The binding site on this Activator of Hsp90 ATPase 1 family protein, from Actinomycetes, posed a problem of mixed charge. Its strands and neighboring loops carried many arginines, with acidic and neutral polar side chains set among them, so a binder group that complemented one residue could end up beside another that repelled it. No experiments were involved: all structures and binding effects described here are computational predictions.

Target sequence: MLHGALRQPPQGPRPARPPRPYRGGEPVTRPRPTGLTKDAGYEIGVSRTLPLPPGTLWRYITGPEGLALWLGRDADITPERGSAYRTGDGTTGEVRGYHEGSRIRLTHRPPGSDQESTVQMTVTPRGEKSLLRFHQERLTSGAEREDRRRHWQSVMDEVTGALLPEGNR

Starting binder, a 64-residue minibinder: MSLRERLKAFLREYFEEYVGEIEEDTLMEMMYGEGKEFLREYFGVEDEDYLDDVVYDVATELFR

Backbone model:
Amino acid sequence: MLHGALRQPPQGPRPARPPRPYRGGEPVTRPRPTGLTKDAGYEIGVSRTLPLPPGTLWRYITGPEGLALWLGRDADITPERGSAYRTGDGTTGEVRGYHEGSRIRLTHRPPGSDQESTVQMTVTPRGEKSLLRFHQERLTSGAEREDRRRHWQSVMDEVTGALLPEGNR
Amino acid sequence: MSLRERLKAFLREYFEEYVGEIEEDTLMEMMYGEGKEFLREYFGVEDEDYLDDVVYDVATELFR
Repeated sequence: MLHGALRQPPQGPRPARPPRPYRGGEPVTRPRPTGLTKDAGYEIGVSRTLPLPPGTLWRYITGPEGLALWLGRDADITPERGSAYRTGDGTTGEVRGYHEGSRIRLTHRPPGSDQESTVQMTVTPRGEKSLLRFHQERLTSGAEREDRRRHWQSVMDEVTGALLPEGNR
Repeated sequence: MSLRERLKAFLREYFEEYVGEIEEDTLMEMMYGEGKEFLREYFGVEDEDYLDDVVYDVATELFR
């Protein structure tokens, strides 16, 4: 049994153990709306396993063409925590984490917006393939979450199209 | 056992039973959302970037 020996951490106020989230692929929605976290607002993630080695995917997704697709036109980021970035369309933010080969975490403020979110891109090995994931948190509403889901799905389609030969899709 | 190892063990034990039972995107979303909430509340760790690193490590292990 994968679950049976779980030890709870030391006490203090702690939430009840959440229910099993899904059975047979059906989401558990009773405790909170889908994608709403207790502390971090709404969140969304989109992922896809790509038949590429992680290094190949990383080099593309962090190069100028990849950054333009997922972060913004003319995006260039310094691989150091605390560095600022700005895109050609006016998005601004700060690097919060940069782990070469595996993940980038950024704050993200669209032009003209007082709203800031956090975006994370990760590359995870899956055997000889790679999982590409985009995750965004601190979104302000379910409507914004759905807009960002469509955005990240579109980005994923564009990245897939750019990286895979036509006969290998 | 180090703090990091305790955080990873907690997440692994909590989430591993769902691997193969729920859609991967949904499970990943929960690990980065609820998973971090649990670490903040149960262990008092508030560095969001560190918590993401811990979740990333566990997810990499669970989905090999």

The starting design faced the site mainly with its second and third helices. Each mutant was made from the best design up to that point, the incumbent, and compared with it.

## Charge reversal at position 36

Changing binder lysine 36 to glutamate was computed to be strongly unfavorable, and the starting design stayed. On helix 2, the lysine had formed a salt bridge with target Glu137 while lying near target Arg105. The mutant had no reliable binding pose. An acid here probably turned the attraction to Glu137 into repulsion.

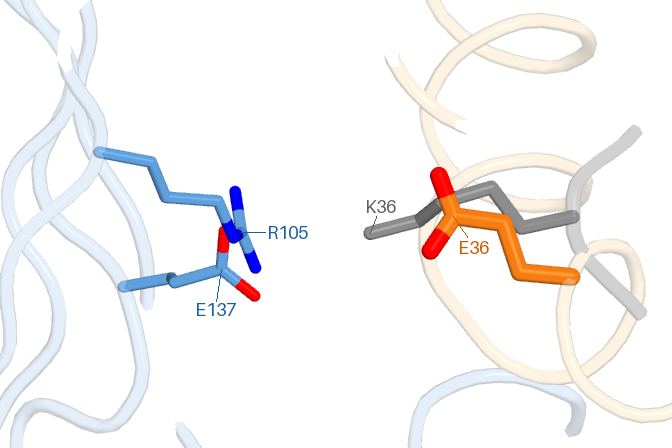
Binder lysine 36 to glutamate beside target Arg105 and Glu137, with the old side chain in gray, the new one in orange and target residues in blue. Here and below, any dashes link polar atoms that lie close in one sampled model; the description keeps to bonds found in a majority of the models.

## Positions 22, 38, 41 and 43

This mutant combined binder isoleucine 22 to tyrosine, phenylalanine 38 to tyrosine, glutamate 41 to arginine and phenylalanine 43 to proline. The calculation strongly disfavored it. Only Phe38 had made a lasting contact, against target Pro18, and the mutant could not be placed with confidence. Proline may have disrupted helix 2, but no change was isolated.

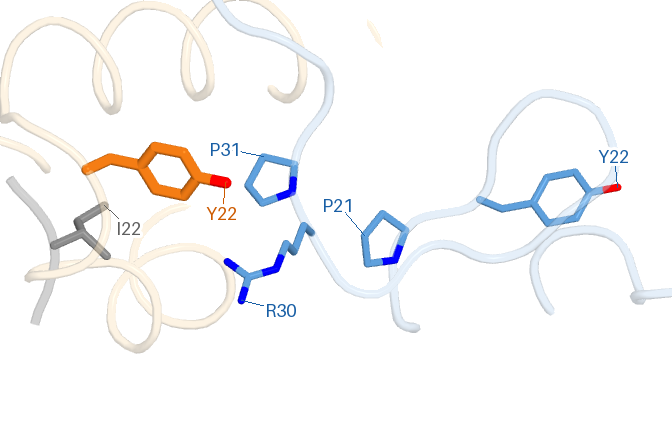
Binder isoleucine 22 to tyrosine, with target Pro21, Tyr22, Arg30 and Pro31.

## An amide at position 24

Binder glutamate 24 to glutamine was computed to be highly unfavorable. The glutamate, early in helix 2, had paired with target Arg126, and no dependable pose emerged without it. Since glutamine is nearly the same size, the charge was probably what mattered.

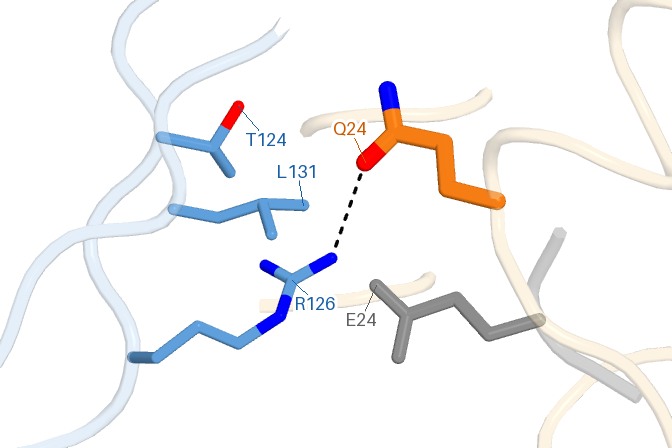
Binder glutamate 24 to glutamine near target Thr124, Arg126 and Leu131.

## An amide at position 52

Binder aspartate 52 to asparagine was strongly favored by the calculation, and this mutant became the incumbent. On helix 3, the aspartate had formed a salt bridge with target Arg105 but also sat close to target Glu137. Asparagine instead hydrogen-bonded to Glu137 and rested against target Gln120. Replacing repulsion with a hydrogen bond apparently outweighed the lost ion pairing, including that of binder Glu34 and Glu37 with target Arg32, which lapsed as the pose shifted.

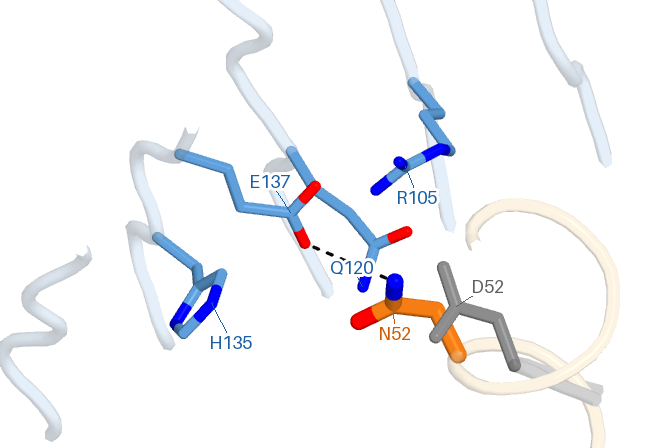
Binder aspartate 52 to asparagine among target Arg105, Gln120, His135 and Glu137.

## Arginine at position 36

The calculation strongly disfavored binder lysine 36 to arginine, which was discarded. In the incumbent, the lysine bridged target Glu43 and Glu137. Arginine kept only Glu137 and lay near target Arg105, while binder Tyr56 lost contacts with target Ser102 and Val123. The larger charged group may have fitted poorly among these mixed charges.

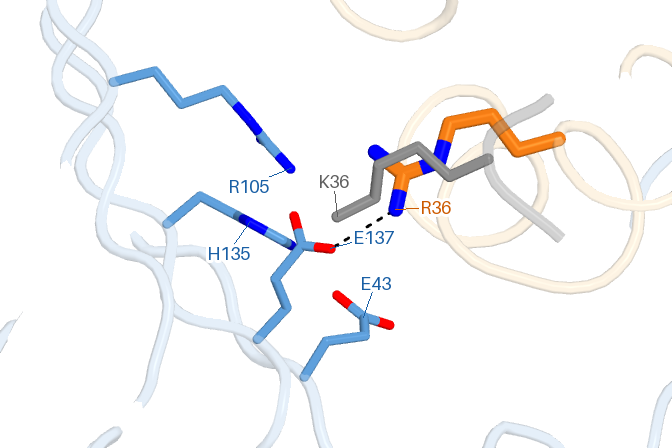
Binder lysine 36 to arginine, with target Glu43, Arg105, His135 and Glu137.

## Position 6 in the first helix

Binder arginine 6 to alanine was computed to be unfavorable and was dropped. Neither residue touched the target consistently. The pose moved, with binder Tyr42 replacing Tyr14 against target Pro18, but the contacts did not explain the result.

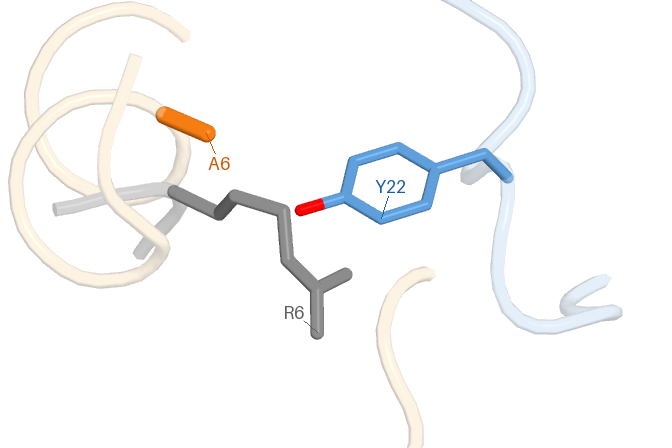
Binder arginine 6 to alanine, shown with target Tyr22.

## Side-chain size at position 56

Changing binder tyrosine 56 to asparagine was computed to be favorable, giving a new incumbent. The helix 3 ring had lain across target Ser102, Arg103, Thr122 and Thr124 and hydrogen-bonded to the Val123 backbone. Asparagine kept the Arg103 contact and hydrogen-bonded to target Gln120. In the shifted pose, binder Glu37 regained target Arg32 and binder Glu48 paired with target Arg105, which may have compensated for the reduced packing.

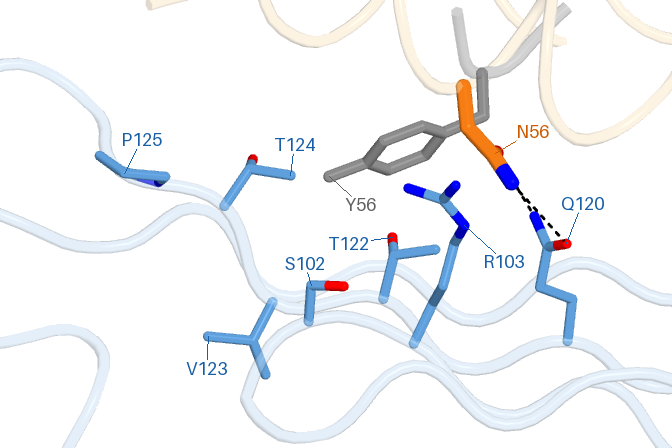
Binder tyrosine 56 to asparagine beside target Ser102, Arg103, Gln120 and Thr122 through Pro125.

## A ring at position 28

Binder methionine 28 to histidine was disfavored by the calculation and set aside. Both side chains lay against target Arg133 from helix 2. The cost may have arisen elsewhere, since the binder shifted, its Tyr32 left Arg133 and its Glu37 lost target Arg32.

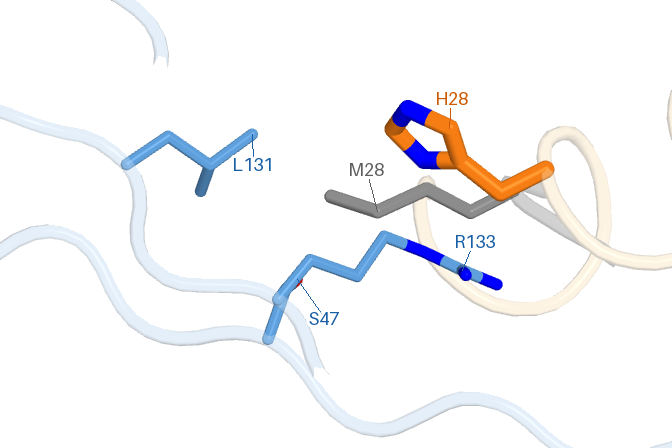
Binder methionine 28 to histidine near target Ser47, Leu131 and Arg133.

## The hydroxyl at position 60

Binder threonine 60 to valine was computed to be unfavorable, so threonine stayed. It had rested on target Thr124 from late in helix 3, whereas the similarly shaped valine held no lasting contact. Binder Glu48 also lost target Arg105. A hydroxyl may have suited this polar spot better than a methyl.

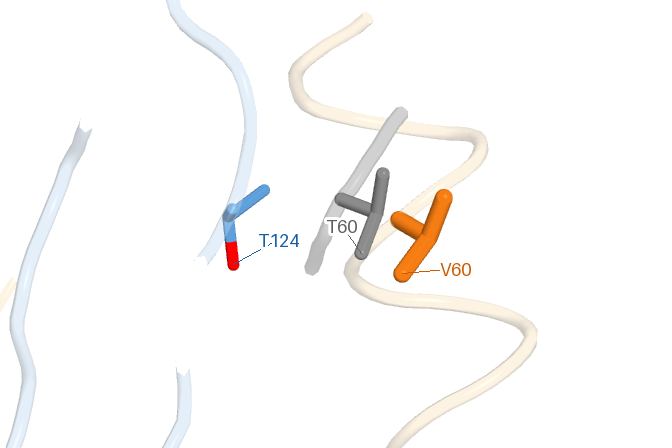
Binder threonine 60 to valine opposite target Thr124.

## Position 36 alongside Asn56

Binder lysine 36 to arginine, now in the Asn56 background, was strongly disfavored by the calculation. Both residues paired with target Glu137 and lay near target Arg105, so their own contacts gave no explanation. Binder Met28 and Glu29 lost their packing on target Arg133 and Ile44, respectively, suggesting that arginine unsettled helix 2.

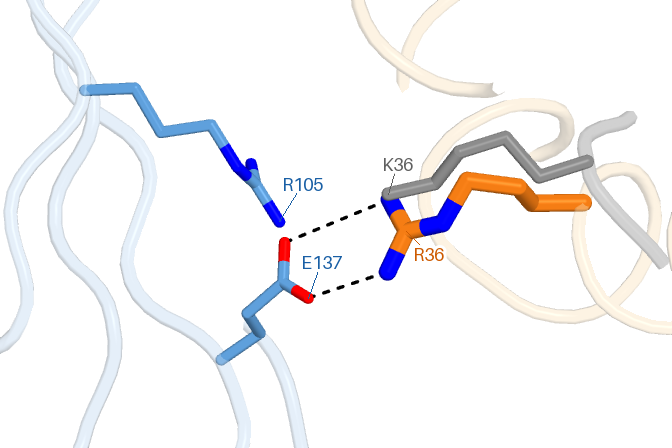
Binder lysine 36 to arginine beside target Arg105 and Glu137.

## Positions 17, 28, 51 and 56

Binder glutamate 17 to lysine, methionine 28 to histidine, leucine 51 to methionine and asparagine 56 to tyrosine were introduced together. The combination was computed to be favorable, and all four passed into the new incumbent.

Binder Lys17 and Met51 had no persistent target contact. His28 reached target His135 as well as Arg133. Tyr56 gave up the asparagine's bond to target Gln120, but lay on target His99, Arg103 and Thr122 and hydrogen-bonded to Ser102. Binder Asp25 also gained a salt bridge with target Arg133. Histidine 28 and tyrosine 56 had each lost an earlier single comparison, so their value apparently depended on context, and no one change could be credited.

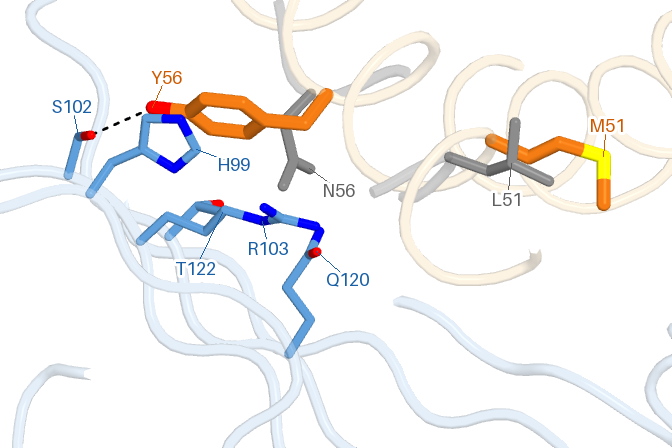
Binder asparagine 56 to tyrosine and leucine 51 to methionine, with target His99, Ser102, Arg103, Gln120 and Thr122.

## Positions 14, 36, 37 and 63

The calculation strongly disfavored a mutant carrying binder tyrosine 14 to phenylalanine, lysine 36 to glutamate, glutamate 37 to glutamine and phenylalanine 63 to valine. Glu36 faced the like charges of target Glu43 and Glu137, and Gln37 lost target Arg32 and Lys38. Val63 only grazed target Arg126, which the phenylalanine's backbone had hydrogen-bonded. Position 14 stayed out of steady contact. The charge reversal was a likely contributor, given its earlier result alone.

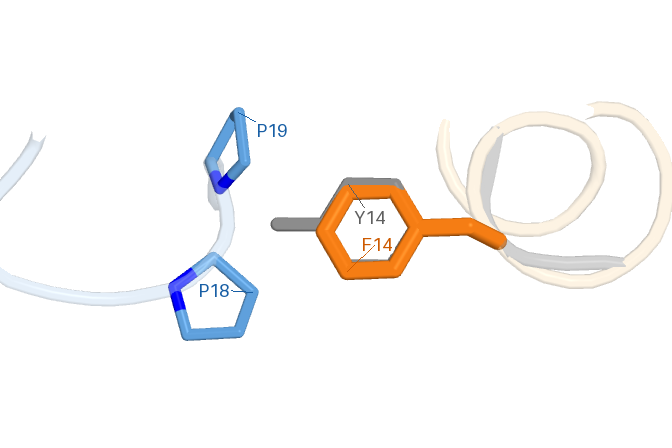
Binder tyrosine 14 to phenylalanine near target Pro18 and Pro19, with the old binder laid onto the new pose.

## Positions 6, 24, 32 and 63

Together, binder arginine 6 to lysine, glutamate 24 to lysine, tyrosine 32 to phenylalanine and phenylalanine 63 to leucine were computed to be very unfavorable. No credible pose was found. Lys24 put a positive charge where glutamate had paired with target Arg126, and Phe32 lacked the hydroxyl to bond with target Gln120. Either could have contributed.

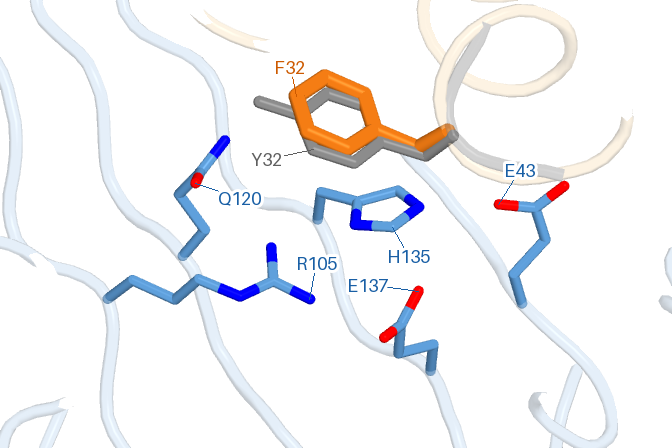
Binder tyrosine 32 to phenylalanine with target Glu43, Arg105, Gln120, His135 and Glu137, the mutant laid onto the earlier design's pose.

## Positions 34, 48, 56 and 64

Binder glutamate 34 to valine, glutamate 48 to lysine, tyrosine 56 to histidine and arginine 64 to lysine were, as a set, heavily disfavored by the calculation. The binder adopted a different pose. Salt bridges from position 34 to target Arg32 and from 48 to target Arg138 disappeared. His56 retained target Arg103 and Thr122 but lost His99 and Ser102, and position 64 lost its faint contacts. The blame could not be divided.

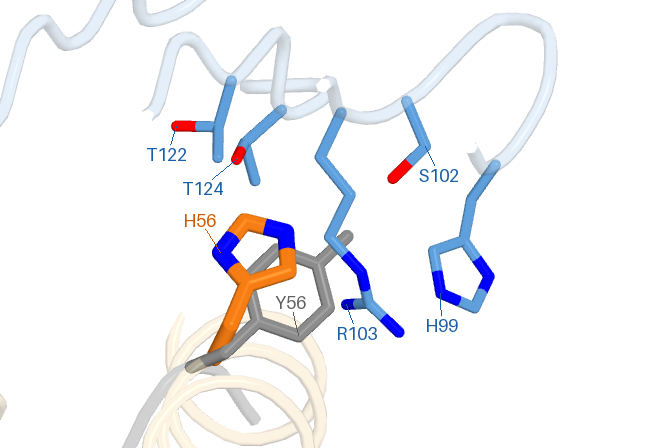
Binder tyrosine 56 to histidine among target His99, Ser102, Arg103, Thr122 and Thr124.

## A charge at position 30

Binder methionine 30 to lysine was computed to be unfavorable and was not kept. Both side chains merely brushed target Glu43 from helix 2, so the new charge found no salt bridge. Binder Tyr56 slipped off target His99, but the cause remained unclear.

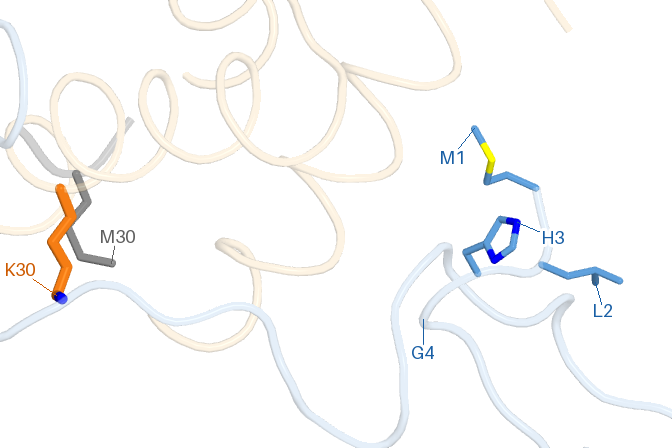
Binder methionine 30 to lysine, shown with target Met1, Leu2, His3 and Gly4.

## A charge at position 43

The calculation disfavored binder phenylalanine 43 to lysine. Neither residue engaged the target steadily, yet binder Asp25 lost target Arg133 and binder His28 lost target His135. The phenylalanine may have supported the binder's own packing and so helped position helix 2.

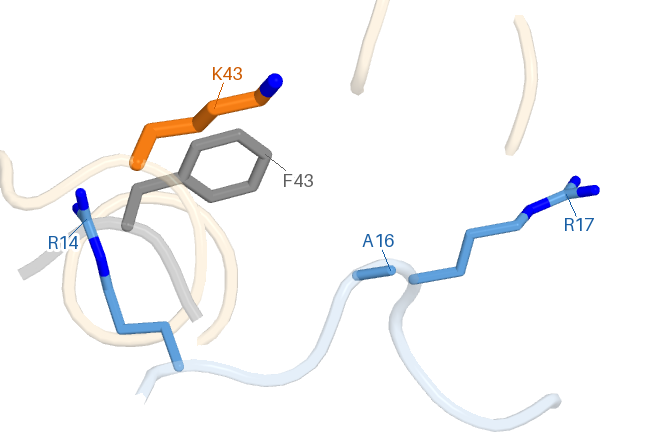
Binder phenylalanine 43 to lysine, with target Arg14, Ala16 and Arg17.

## Leucine at position 40

Binder arginine 40 to leucine was computed to be strongly unfavorable. The helix 2 arginine had paired with Asp39 in a target loop. Leucine made no lasting contact and the binder took a different pose, suggesting that this salt bridge had helped set its orientation.

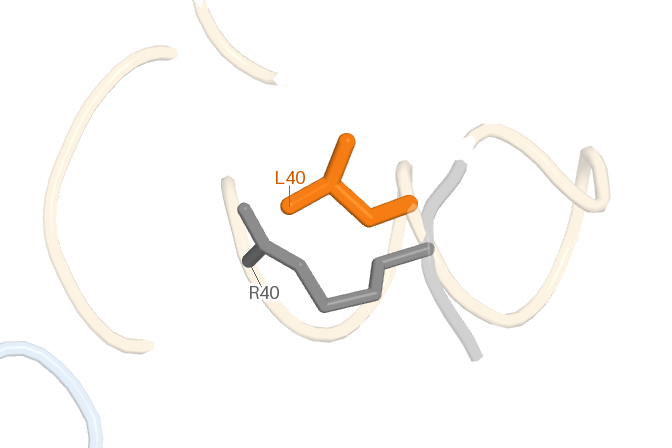
Binder arginine 40 to leucine, with the old binder laid onto the new pose and no target residue close enough to draw.

## Positions 29, 30, 32 and 36

This mutant joined binder glutamate 29 to aspartate, methionine 30 to glutamine, tyrosine 32 to lysine and lysine 36 to arginine. It was strongly disfavored by the calculation. The shorter Asp29 paired with target Arg133, giving up target Arg145, Ile44 and the Gly45 backbone, while Gln30 made no steady contact. Lys32 lost the hydrogen bond to target Gln120 and, like Arg36, sat near target Arg105. Crowded positive charge was a plausible cause, though Arg36 had already fared badly alone.

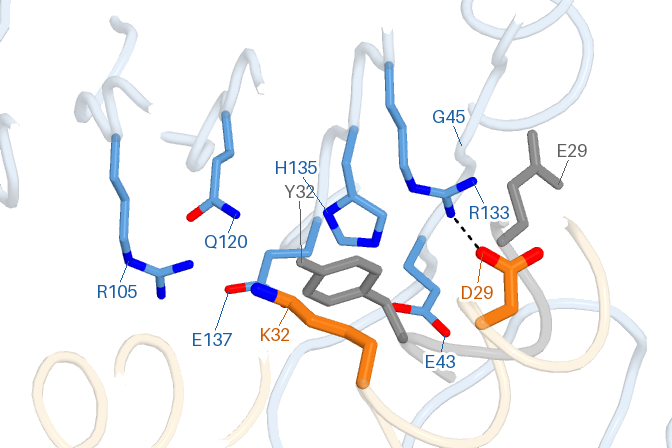
Binder glutamate 29 to aspartate and tyrosine 32 to lysine, with target Glu43, Gly45, Arg105, Gln120, Arg133, His135 and Glu137.

## An amide at position 49

Changing binder aspartate 49 to glutamine was computed to be markedly unfavorable, and the incumbent stood. From helix 3, the aspartate had formed salt bridges with target Arg81 and Arg96, whereas glutamine only leaned on Arg96. Unlike position 52, this one had no listed acidic neighbor to avoid, so neutralizing it probably cost attraction without relieving repulsion.

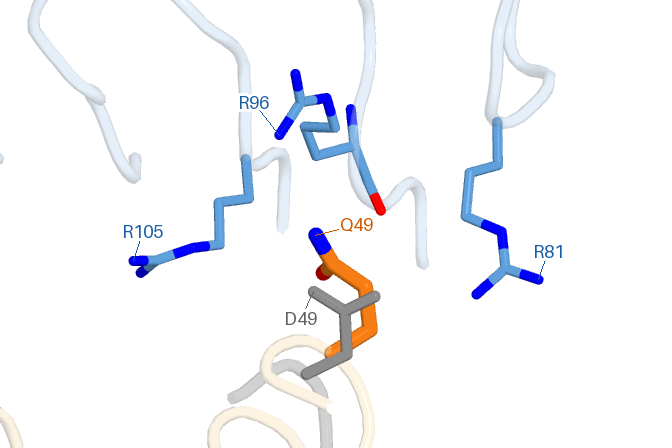
Binder aspartate 49 to glutamine beside target Arg81, Arg96 and Arg105.

## The resulting design and its site

The best design was the mutant changed at positions 17, 28, 51 and 56. It differed from the start by Lys17, His28, Met51 and Asn52, with Tyr56 restored. The calculation strongly favored it over the start and modelled its interface with confidence.

Final sequence: MSLRERLKAFLREYFEKYVGEIEEDTLHEMMYGEGKEFLREYFGVEDEDYMNDVVYDVATELFR

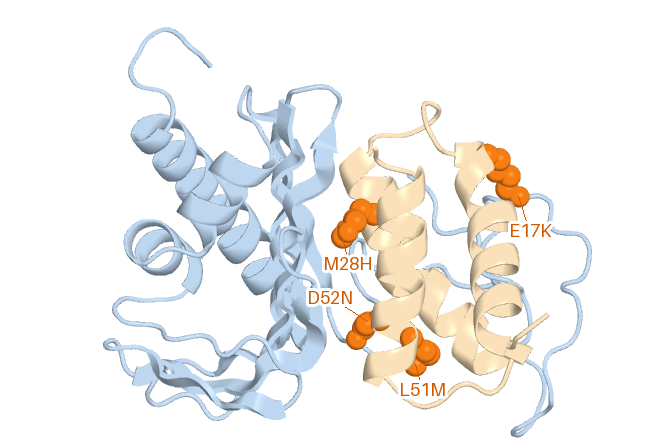
The final complex, with the target in pale blue, the binder in pale orange and side chains that differ from the start as orange spheres.

The predictions favored matching each charge to its immediate neighbors. Single changes supported binder acids at 24, facing target Arg126, and at 49, facing target Arg81 and Arg96, and a binder arginine at 40 for target Asp39. Near target Arg105 and Glu137, they favored lysine at binder position 36 and neutral asparagine at 52, which hydrogen-bonded to Arg105 in the final model.

Binder Asp25, Glu29, Glu34, Glu37, Glu48 and Asp53 paired with further target arginines, although none was tested alone. Binder His28 and Tyr32 packed on target His135, and binder Tyr56 covered the patch around target Arg103, but the preferences at 28 and 56 depended on context.

The calculations argued against neutralizing binder positions 24, 40 or 49, placing glutamate or arginine at 36, and putting valine in place of Thr60. They also favored keeping binder Arg6, Met30 and Phe43, even though these made little or no contact with the target.